A phenylalanine on one of the target's β-strands lay at the centre of this binding site, with hydrophobic and acidic side chains around it. The target was the bacterial transcription elongation factor GreAB, and the binder was a 78-residue helical minibinder. Every structure and binding outcome below was predicted by computer, not measured.

Target sequence: MSRAFIKNDVSNDSVLVPRRAPLPPGIPNYVTPRGISLLRSELADLEAERAQFYLNTEMDAAERDYQLVSLSQRNKELIGRIESAKVIEVKTQRPDRVSFGVTVTVRTISGANPKTERRLTIVGVDEANPSEGLVSFLSPIAKALIGNSVGDFISLHTVRGEELLEIIDISTEETET

Starting binder: MSLIERLYKALSEGSEEGSKEAEEVMKEIQENKATSKELEKLKKLATAAEQFPSSPGEQVAFMRDIGKKLREAIKERQ

Computed backbone of the complex, before any changes:
Amino acid sequence: MSRAFIKNDVSNDSVLVPRRAPLPPGIPNYVTPRGISLLRSELADLEAERAQFYLNTEMDAAERDYQLVSLSQRNKELIGRIESAKVIEVKTQRPDRVSFGVTVTVRTISGANPKTERRLTIVGVDEANPSEGLVSFLSPIAKALIGNSVGDFISLHTVRGEELLEIIDISTEETET
Amino acid sequence: MSLIERLYKALSEGSEEGSKEAEEVMKEIQENKATSKELEKLKKLATAAEQFPSSPGEQVAFMRDIGKKLREAIKERQ
Repeated sequence: MSRAFIKNDVSNDSVLVPRRAPLPPGIPNYVTPRGISLLRSELADLEAERAQFYLNTEMDAAERDYQLVSLSQRNKELIGRIESAKVIEVKTQRPDRVSFGVTVTVRTISGANPKTERRLTIVGVDEANPSEGLVSFLSPIAKALIGNSVGDFISLHTVRGEELLEIIDISTEETET
Repeated sequence: MSLIERLYKALSEGSEEGSKEAEEVMKEIQENKATSKELEKLKKLATAAEQFPSSPGEQVAFMRDIGKKLREAIKERQ
């Protein structure tokens, strides 16, 4: 690919650094115990990757320097995220209300797929993975759920239309034997 | 089929068939056929349906109408 006109304002973003989504101002960086462990593991992996680039003598020196700048920026962001983390550990297996770190089972009463049940765990922004049922505490569904109890109903506006959900269970992540 | 489950079905179907079933459920509520436990859940459902988001559409209008009627049926129990 040609680098002609590389002076556009985003050219240094080609160093391939995916930026972490910033937290909104004034919002605490809540993390689960798993979430902080994952962040620390990611930092260790990043530092190992940087070490490999330092040792790589087969790579063009300018390209290696660009990669090291990218990794350094990611390292700074990750350290900042870890340092700002507020670890929340839920102390009870059967919470009375939905809060950060709990697992909620909801049933769709009205909407696209009535009667379906979903398990959702409310987590920090860095641990969120909707395909695994891990929803950010800042997401619309998490905001609608927080503060409610089993038997409560919530409504949610989605791209597929309006949904009415019933909370049928609130628990913490079950441990293995 | 419980009263709440019949109402769930009514809410998922919408329109004329849903309205018909919901009216039958509300009549049974007015006739004091709901248990105390059912009544607590029905009150919560009425609140949620009345406050359903205000985007335009027949489904939203139906949900809110059902919520208001459910609230009224609960108040008018003998």

That phenylalanine was Phe153 (numbers above 100 always belong to the target). The binder surrounded it with Tyr8 from helix 1 and Lys41, Lys44, Leu45 and Ala48 from helix 3. The following loop lay near Glu162, and Met63 in helix 4 touched Leu164. This was the first working design, the best so far on which each candidate was built.

## Candidate 1: Tyr8, Ala48 and Phe52

Our model suggested that Y8F, A48Y and F52A together severely hindered recognition of the target. No reliable complex emerged. Tyr8 lost the hydroxyl that bonded to Glu166, position 48 gained bulk against Phe153, and the loop lost a ring that had covered Glu162 through Leu164. Any of these could have been responsible.

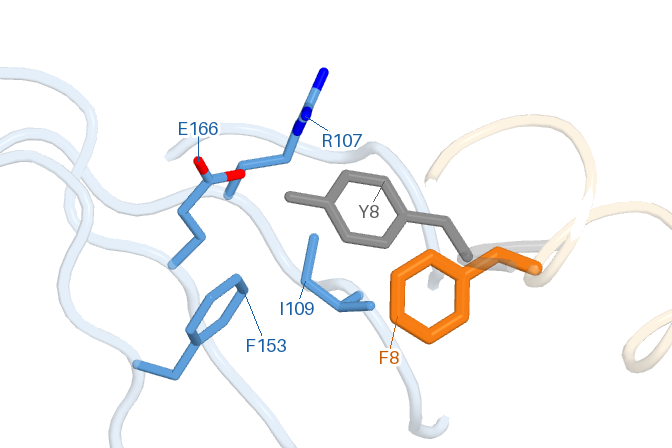
Y8F overlaid on the earlier pose near Ile109, Phe153 and Glu166, with the old side chain gray, the new one orange and target residues blue. Each close-up shows one of several predicted models, with close polar atoms joined by dashes; only those that persist from model to model count as bonds in the text.

## Candidate 2: Lys9 and Ser55

With K9D and S55N, predicted affinity was neither gained nor lost. Asp9 formed a new salt bridge with Lys115, while Asn55 gave up serine's hydrogen bond to Glu162 and only brushed the target. The changes may have cancelled, or both may have mattered little. Neither was kept.

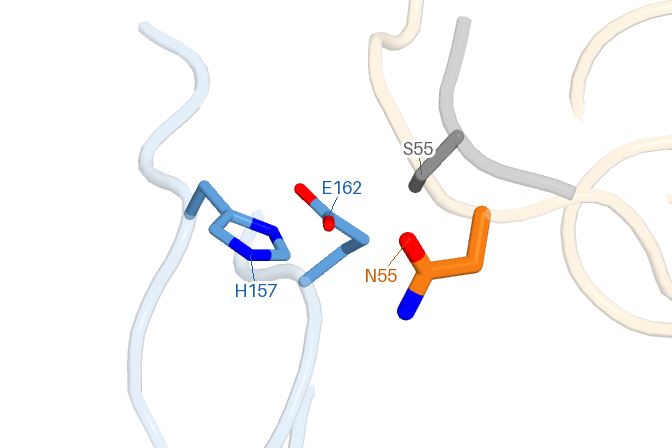
S55N beside the target's His157 and Glu162.

## Candidate 3: Leu11, Leu45 and Phe52

The L11A, L45Q, F52M mutant was expected to bind far less avidly than the working design. It had no dependable pose. Leu11 had hardly touched the target, but Leu45 had rested on Phe153, where a polar glutamine plausibly fitted poorly. The loop's switch to methionine could not be judged separately.

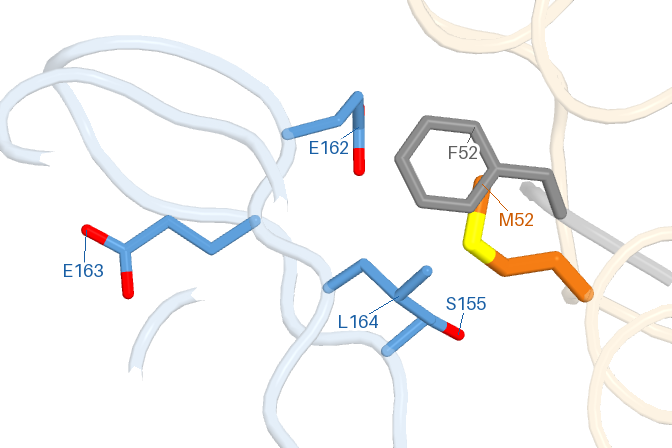
F52M overlaid on the earlier pose near Ser155, Glu162 and Leu164.

## Candidate 4: Lys44 and Ser55

Once K44E and S55Q were made, the modelled grip became much looser. The binder's placement was uncertain. Lys44 had paired with Asp152 and leaned on Phe153, so glutamate probably turned attraction into repulsion, although replacing Ser55 beside Glu162 may have contributed.

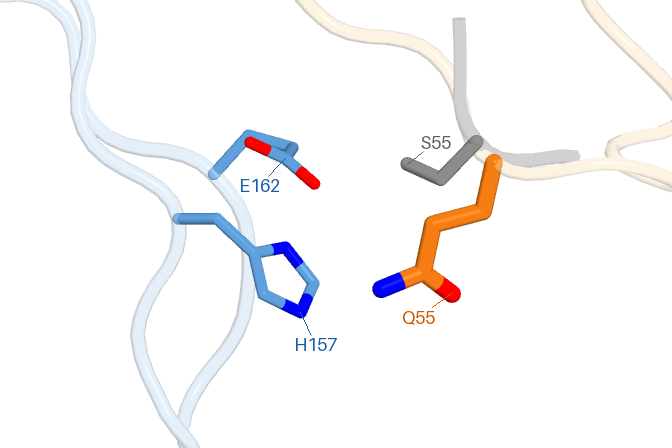
S55Q overlaid on the earlier pose near His157 and Glu162.

## Candidate 5: Phe52, Pro53 and Met63

Predicted affinity after F52Y, P53T and M63W was sharply reduced. No convincing pose remained. All three original residues had touched the stretch from Ser155 to Leu164. Losing proline may have loosened the loop, or tryptophan may have crowded Leu164.

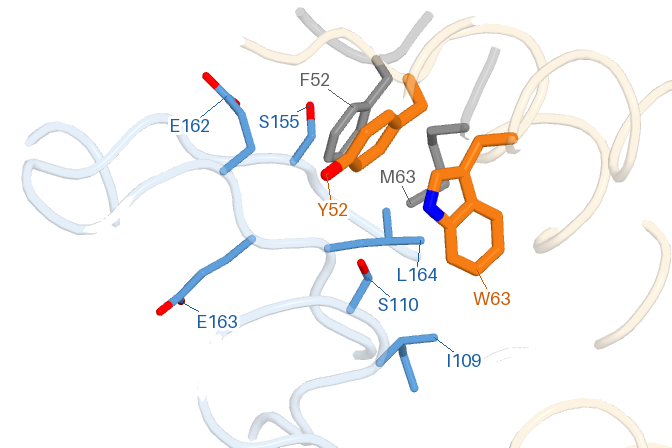
F52Y and M63W near Ser110, Glu162 and Leu164.

## Candidate 6: Tyr8 and Ser12

Assessed with Y8F and S12F, the binder badly underperformed the working design in the prediction. It could not be placed reliably. Ser12 had touched Pro114, and Tyr8 had bonded to Glu166. This second setback involving Y8F hinted that the hydroxyl mattered, without isolating it.

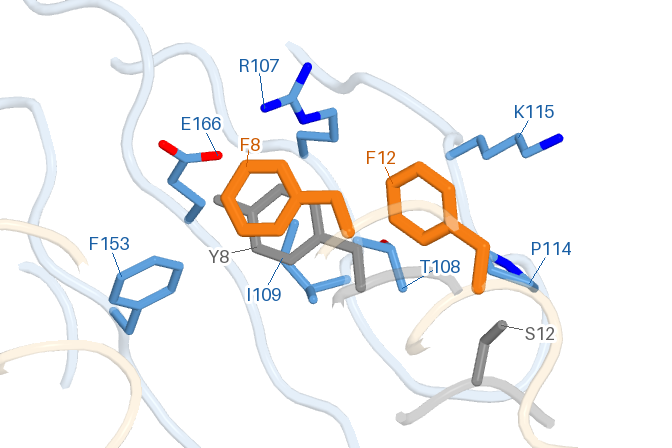
Y8F and S12F near Ile109, Pro114, Phe153 and Glu166.

## Candidate 7: Lys44, Phe52 and Gln59

Our model suggested that K44D, F52H and Q59M greatly impaired recognition. Again, no trustworthy complex appeared. An acid replaced the partner of Asp152, and a more polar ring replaced the one covering Leu164. Gln59, in helix 4, had only grazed the target and seemed a less likely cause.

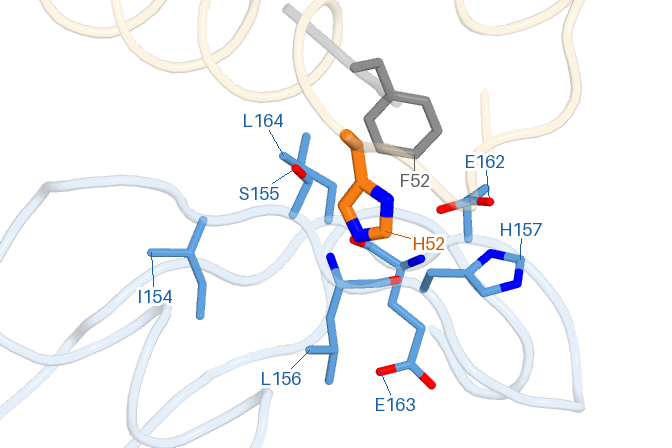
F52H overlaid on the earlier pose near Ser155, Glu162 and Leu164.

## Candidate 8: Ser12 and Ser55

As a result of S12W and S55K, the binder gained predicted affinity. Where serine had touched only Pro114, Trp12 also lay against Ile109 and Lys115 and hydrogen-bonded to the Ile109 backbone. Tryptophan offers both a broad face and an NH donor, which probably suited this edge of the site. Lys55 scarcely reached Glu162, and Met63 shifted from Leu164 to Ser110. The pair became part of the working design.

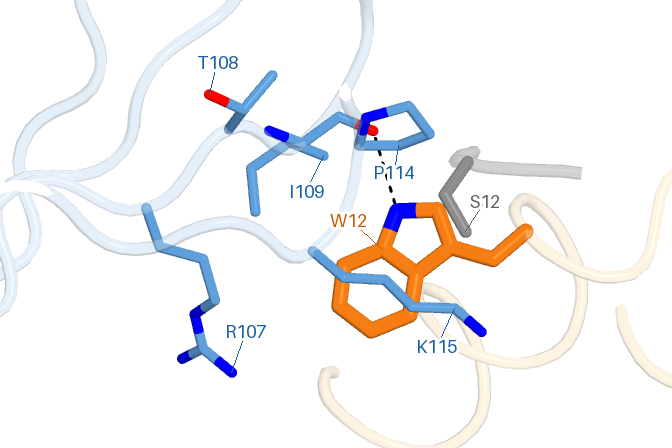
S12W near Ile109, Pro114 and Lys115, with the old binder overlaid on the new pose.

## Candidate 9: Lys44, Gln59 and Met63

The K44M, Q59T, M63S mutant was expected to bind much less avidly. The binder moved to another surface: Met44 met the target's Ala48, Ala51, Gln52 and Leu55, Thr59 bonded to the target's Glu83, and Ser63 had no stable partner. Losing the Asp152 salt bridge along with the Gln59 and Met63 contacts to Ser110 may have unmoored it.

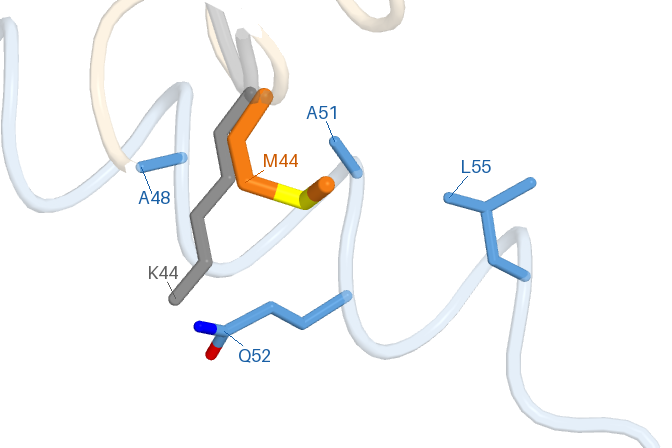
K44M near the target's Ala48, Ala51, Gln52 and Leu55, with the old binder overlaid on the new pose.

## Candidate 10: Lys9, Trp12 and Ala48

Once K9D, W12A and A48V were made, the modelled grip stayed about as tight. Ala12 retained only the Pro114 contact, but Asp9 paired with Lys115, and Val48 reached Leu164 as well as Phe153. These gains may have offset the missing tryptophan. The working design stood.

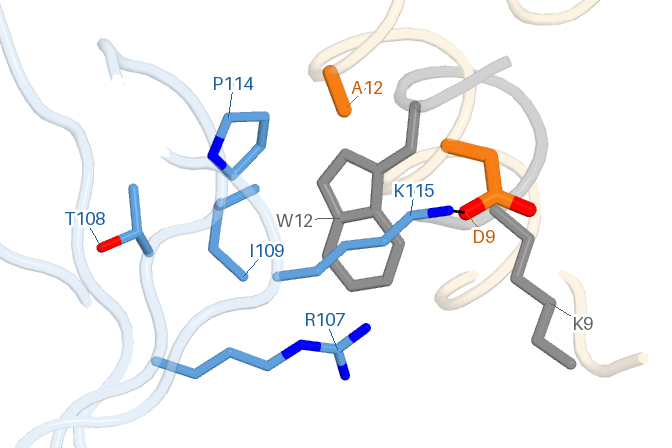
W12A and K9D near Ile109, Pro114 and Lys115.

## Candidate 11: Leu45 and Ala48

Predicted affinity after L45F and A48V was improved. Both helix 3 positions had touched only Phe153, and both now extended to Leu164, which Met63 also regained. The larger side chains probably filled the space between these hydrophobic target residues more completely. Both were carried forward.

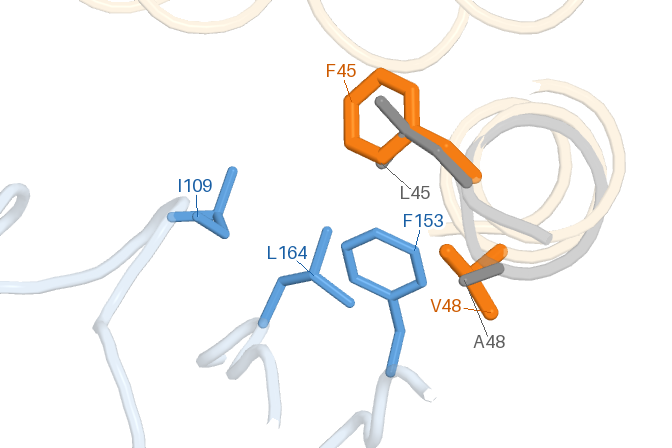
L45F and A48V near Ile109, Phe153 and Leu164.

## Candidate 12: Leu11, Val48 and Met63

Assessed with L11M, V48F and M63L, the binder fell far short of the working design in the prediction. Met11 and Leu63 kept their predecessors' contacts. Phe48 added Ile154 and Ser155, but Tyr8 and Lys41 came off Phe153, suggesting that the ring was too big and displaced other parts of the interface.

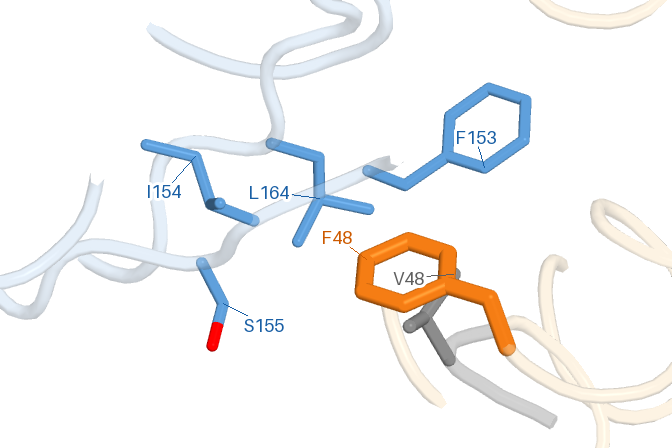
V48F near Phe153, Ile154, Ser155 and Leu164.

## Candidate 13: Phe45, Phe52 and Met63

Our model suggested that F45L, F52M and M63L enhanced recognition. Restored Leu45 touched Phe153 but no longer Leu164. Met52 exchanged Glu163 for Ser155 while keeping Glu162 and Leu164, Leu63 stayed on Leu164, and the binder's Ile4 reached Phe153. Non-aromatic side chains may have let the surfaces settle together more easily. All three entered the working design, showing that F52M and M63L were acceptable in this setting despite their earlier company.

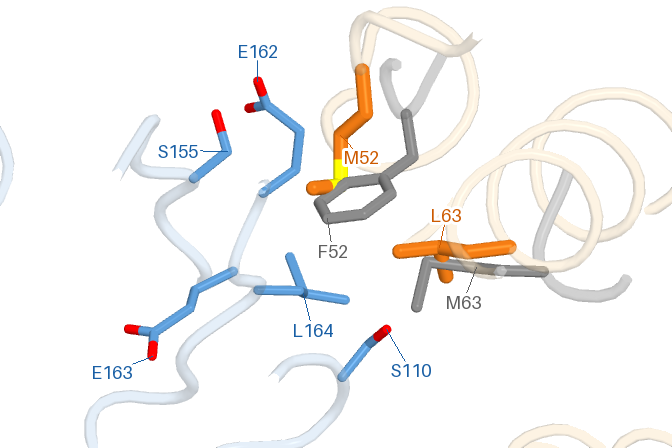
F52M and M63L near Ser155, Glu162 and Leu164.

## Candidate 14: Lys9, Lys20 and Lys68

With K9D, K20R and K68R, some predicted affinity was lost. None of these positions held a steady target contact before or after, and Asp9 did not find Lys115 this time. Ile4 slipped off Phe153, but the contacts offered no clear reason why.

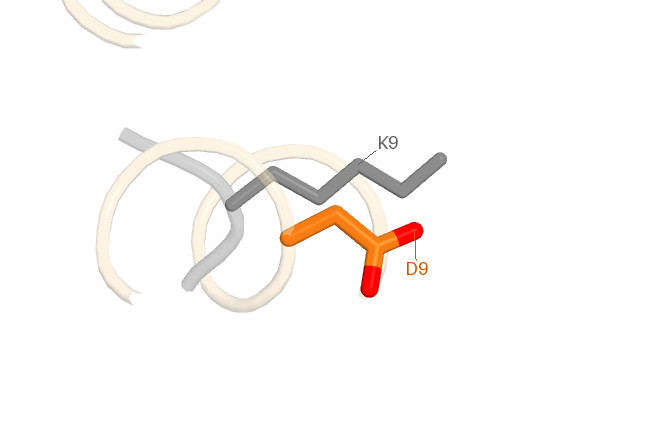
K9D, with no target residue close enough to show.

## Candidate 15: Glu24 and Pro56

The E24A, P56G mutant was expected to bind much as the working design did. Neither position, in helix 2 and the loop respectively, engaged the target. Met52 lost its contacts while Lys41 gained packing against Glu166, so the loop's exact fit seemed negotiable. Neither substitution was kept.

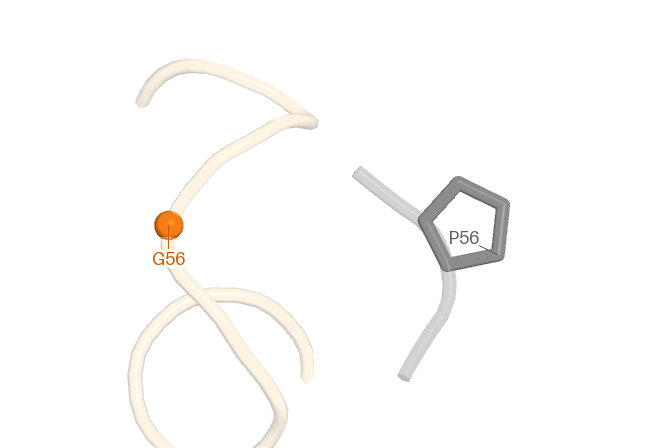
P56G, with the old binder overlaid on the new pose and no target residue close enough to show.

## Candidate 16: Leu11, Leu45 and Pro53

Once L11P, L45E and P53T were made, the modelled grip was far weaker. No credible pose was found. Proline may have disrupted helix 1, glutamate put a charge where leucine had covered Phe153, and the loop lost the proline that rested on Glu162.

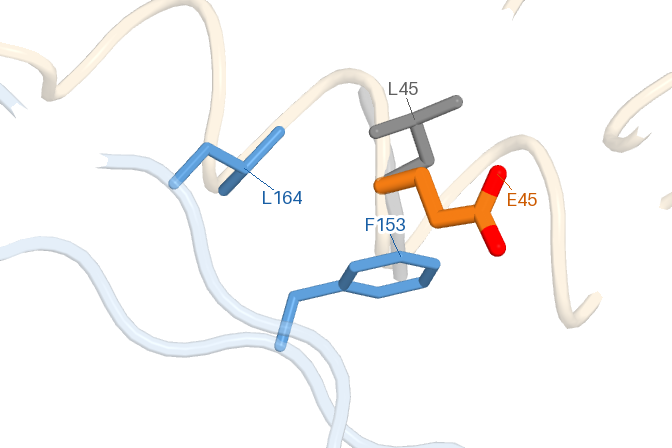
L45E overlaid on the earlier pose near Phe153 and Leu164.

## Candidate 17: Met26 and Gly57

Predicted affinity after M26L and G57S was greatly reduced. Neither the helix 2 position nor the loop position contacted the target steadily, and Val48 merely added Ser155. The contacts did not explain the drop, though altered core packing or loop shape might have.

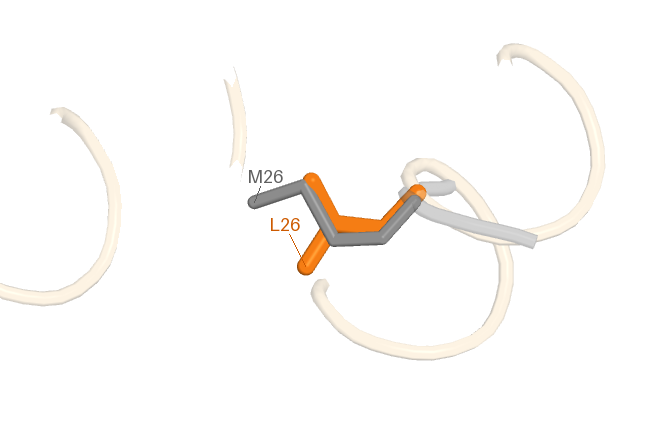
M26L, with no target residue close enough to show.

## The final design

The best design was candidate 13, carrying S12W, A48V, F52M, S55K and M63L relative to the start. It was predicted to bind far better than the starting binder, with a confidently modelled interface.

Final binder: MSLIERLYKALWEGSEEGSKEAEEVMKEIQENKATSKELEKLKKLATVAEQMPSKPGEQVAFLRDIGKKLREAIKERQ

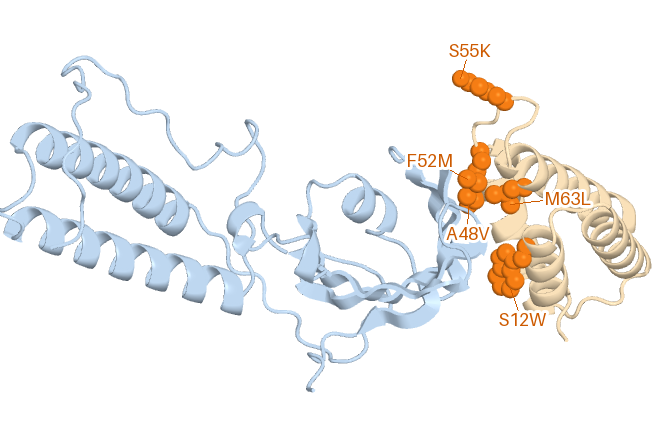
The final complex, with the target pale blue, the binder pale orange and side chains that differ from the start as orange spheres.

## What this target wants

The predictions favored hydrophobic cover over the target's Phe153 and Leu164: Ile4 and Tyr8 from helix 1, leucine or phenylalanine at binder position 45, a modest valine at 48, and methionine at 52 together with leucine at 63. Around that patch, they favored the Tyr8 hydroxyl and Lys41 facing Glu166, Lys44 facing Asp152, and Trp12 bonding to the Ile109 backbone. Pro53 and Val60 rested on Glu162, while position 55 needed no hydrogen bond there.

The predictions argued against losing the lysine at 44, placing polar residues at 45 or aromatic rings at 48, and replacing Tyr8 or Pro53. Those substitutions always came with others, so each warning remains an inference. Even positions away from the target, such as the binder's Met26 and Gly57, could not be assumed safe to change.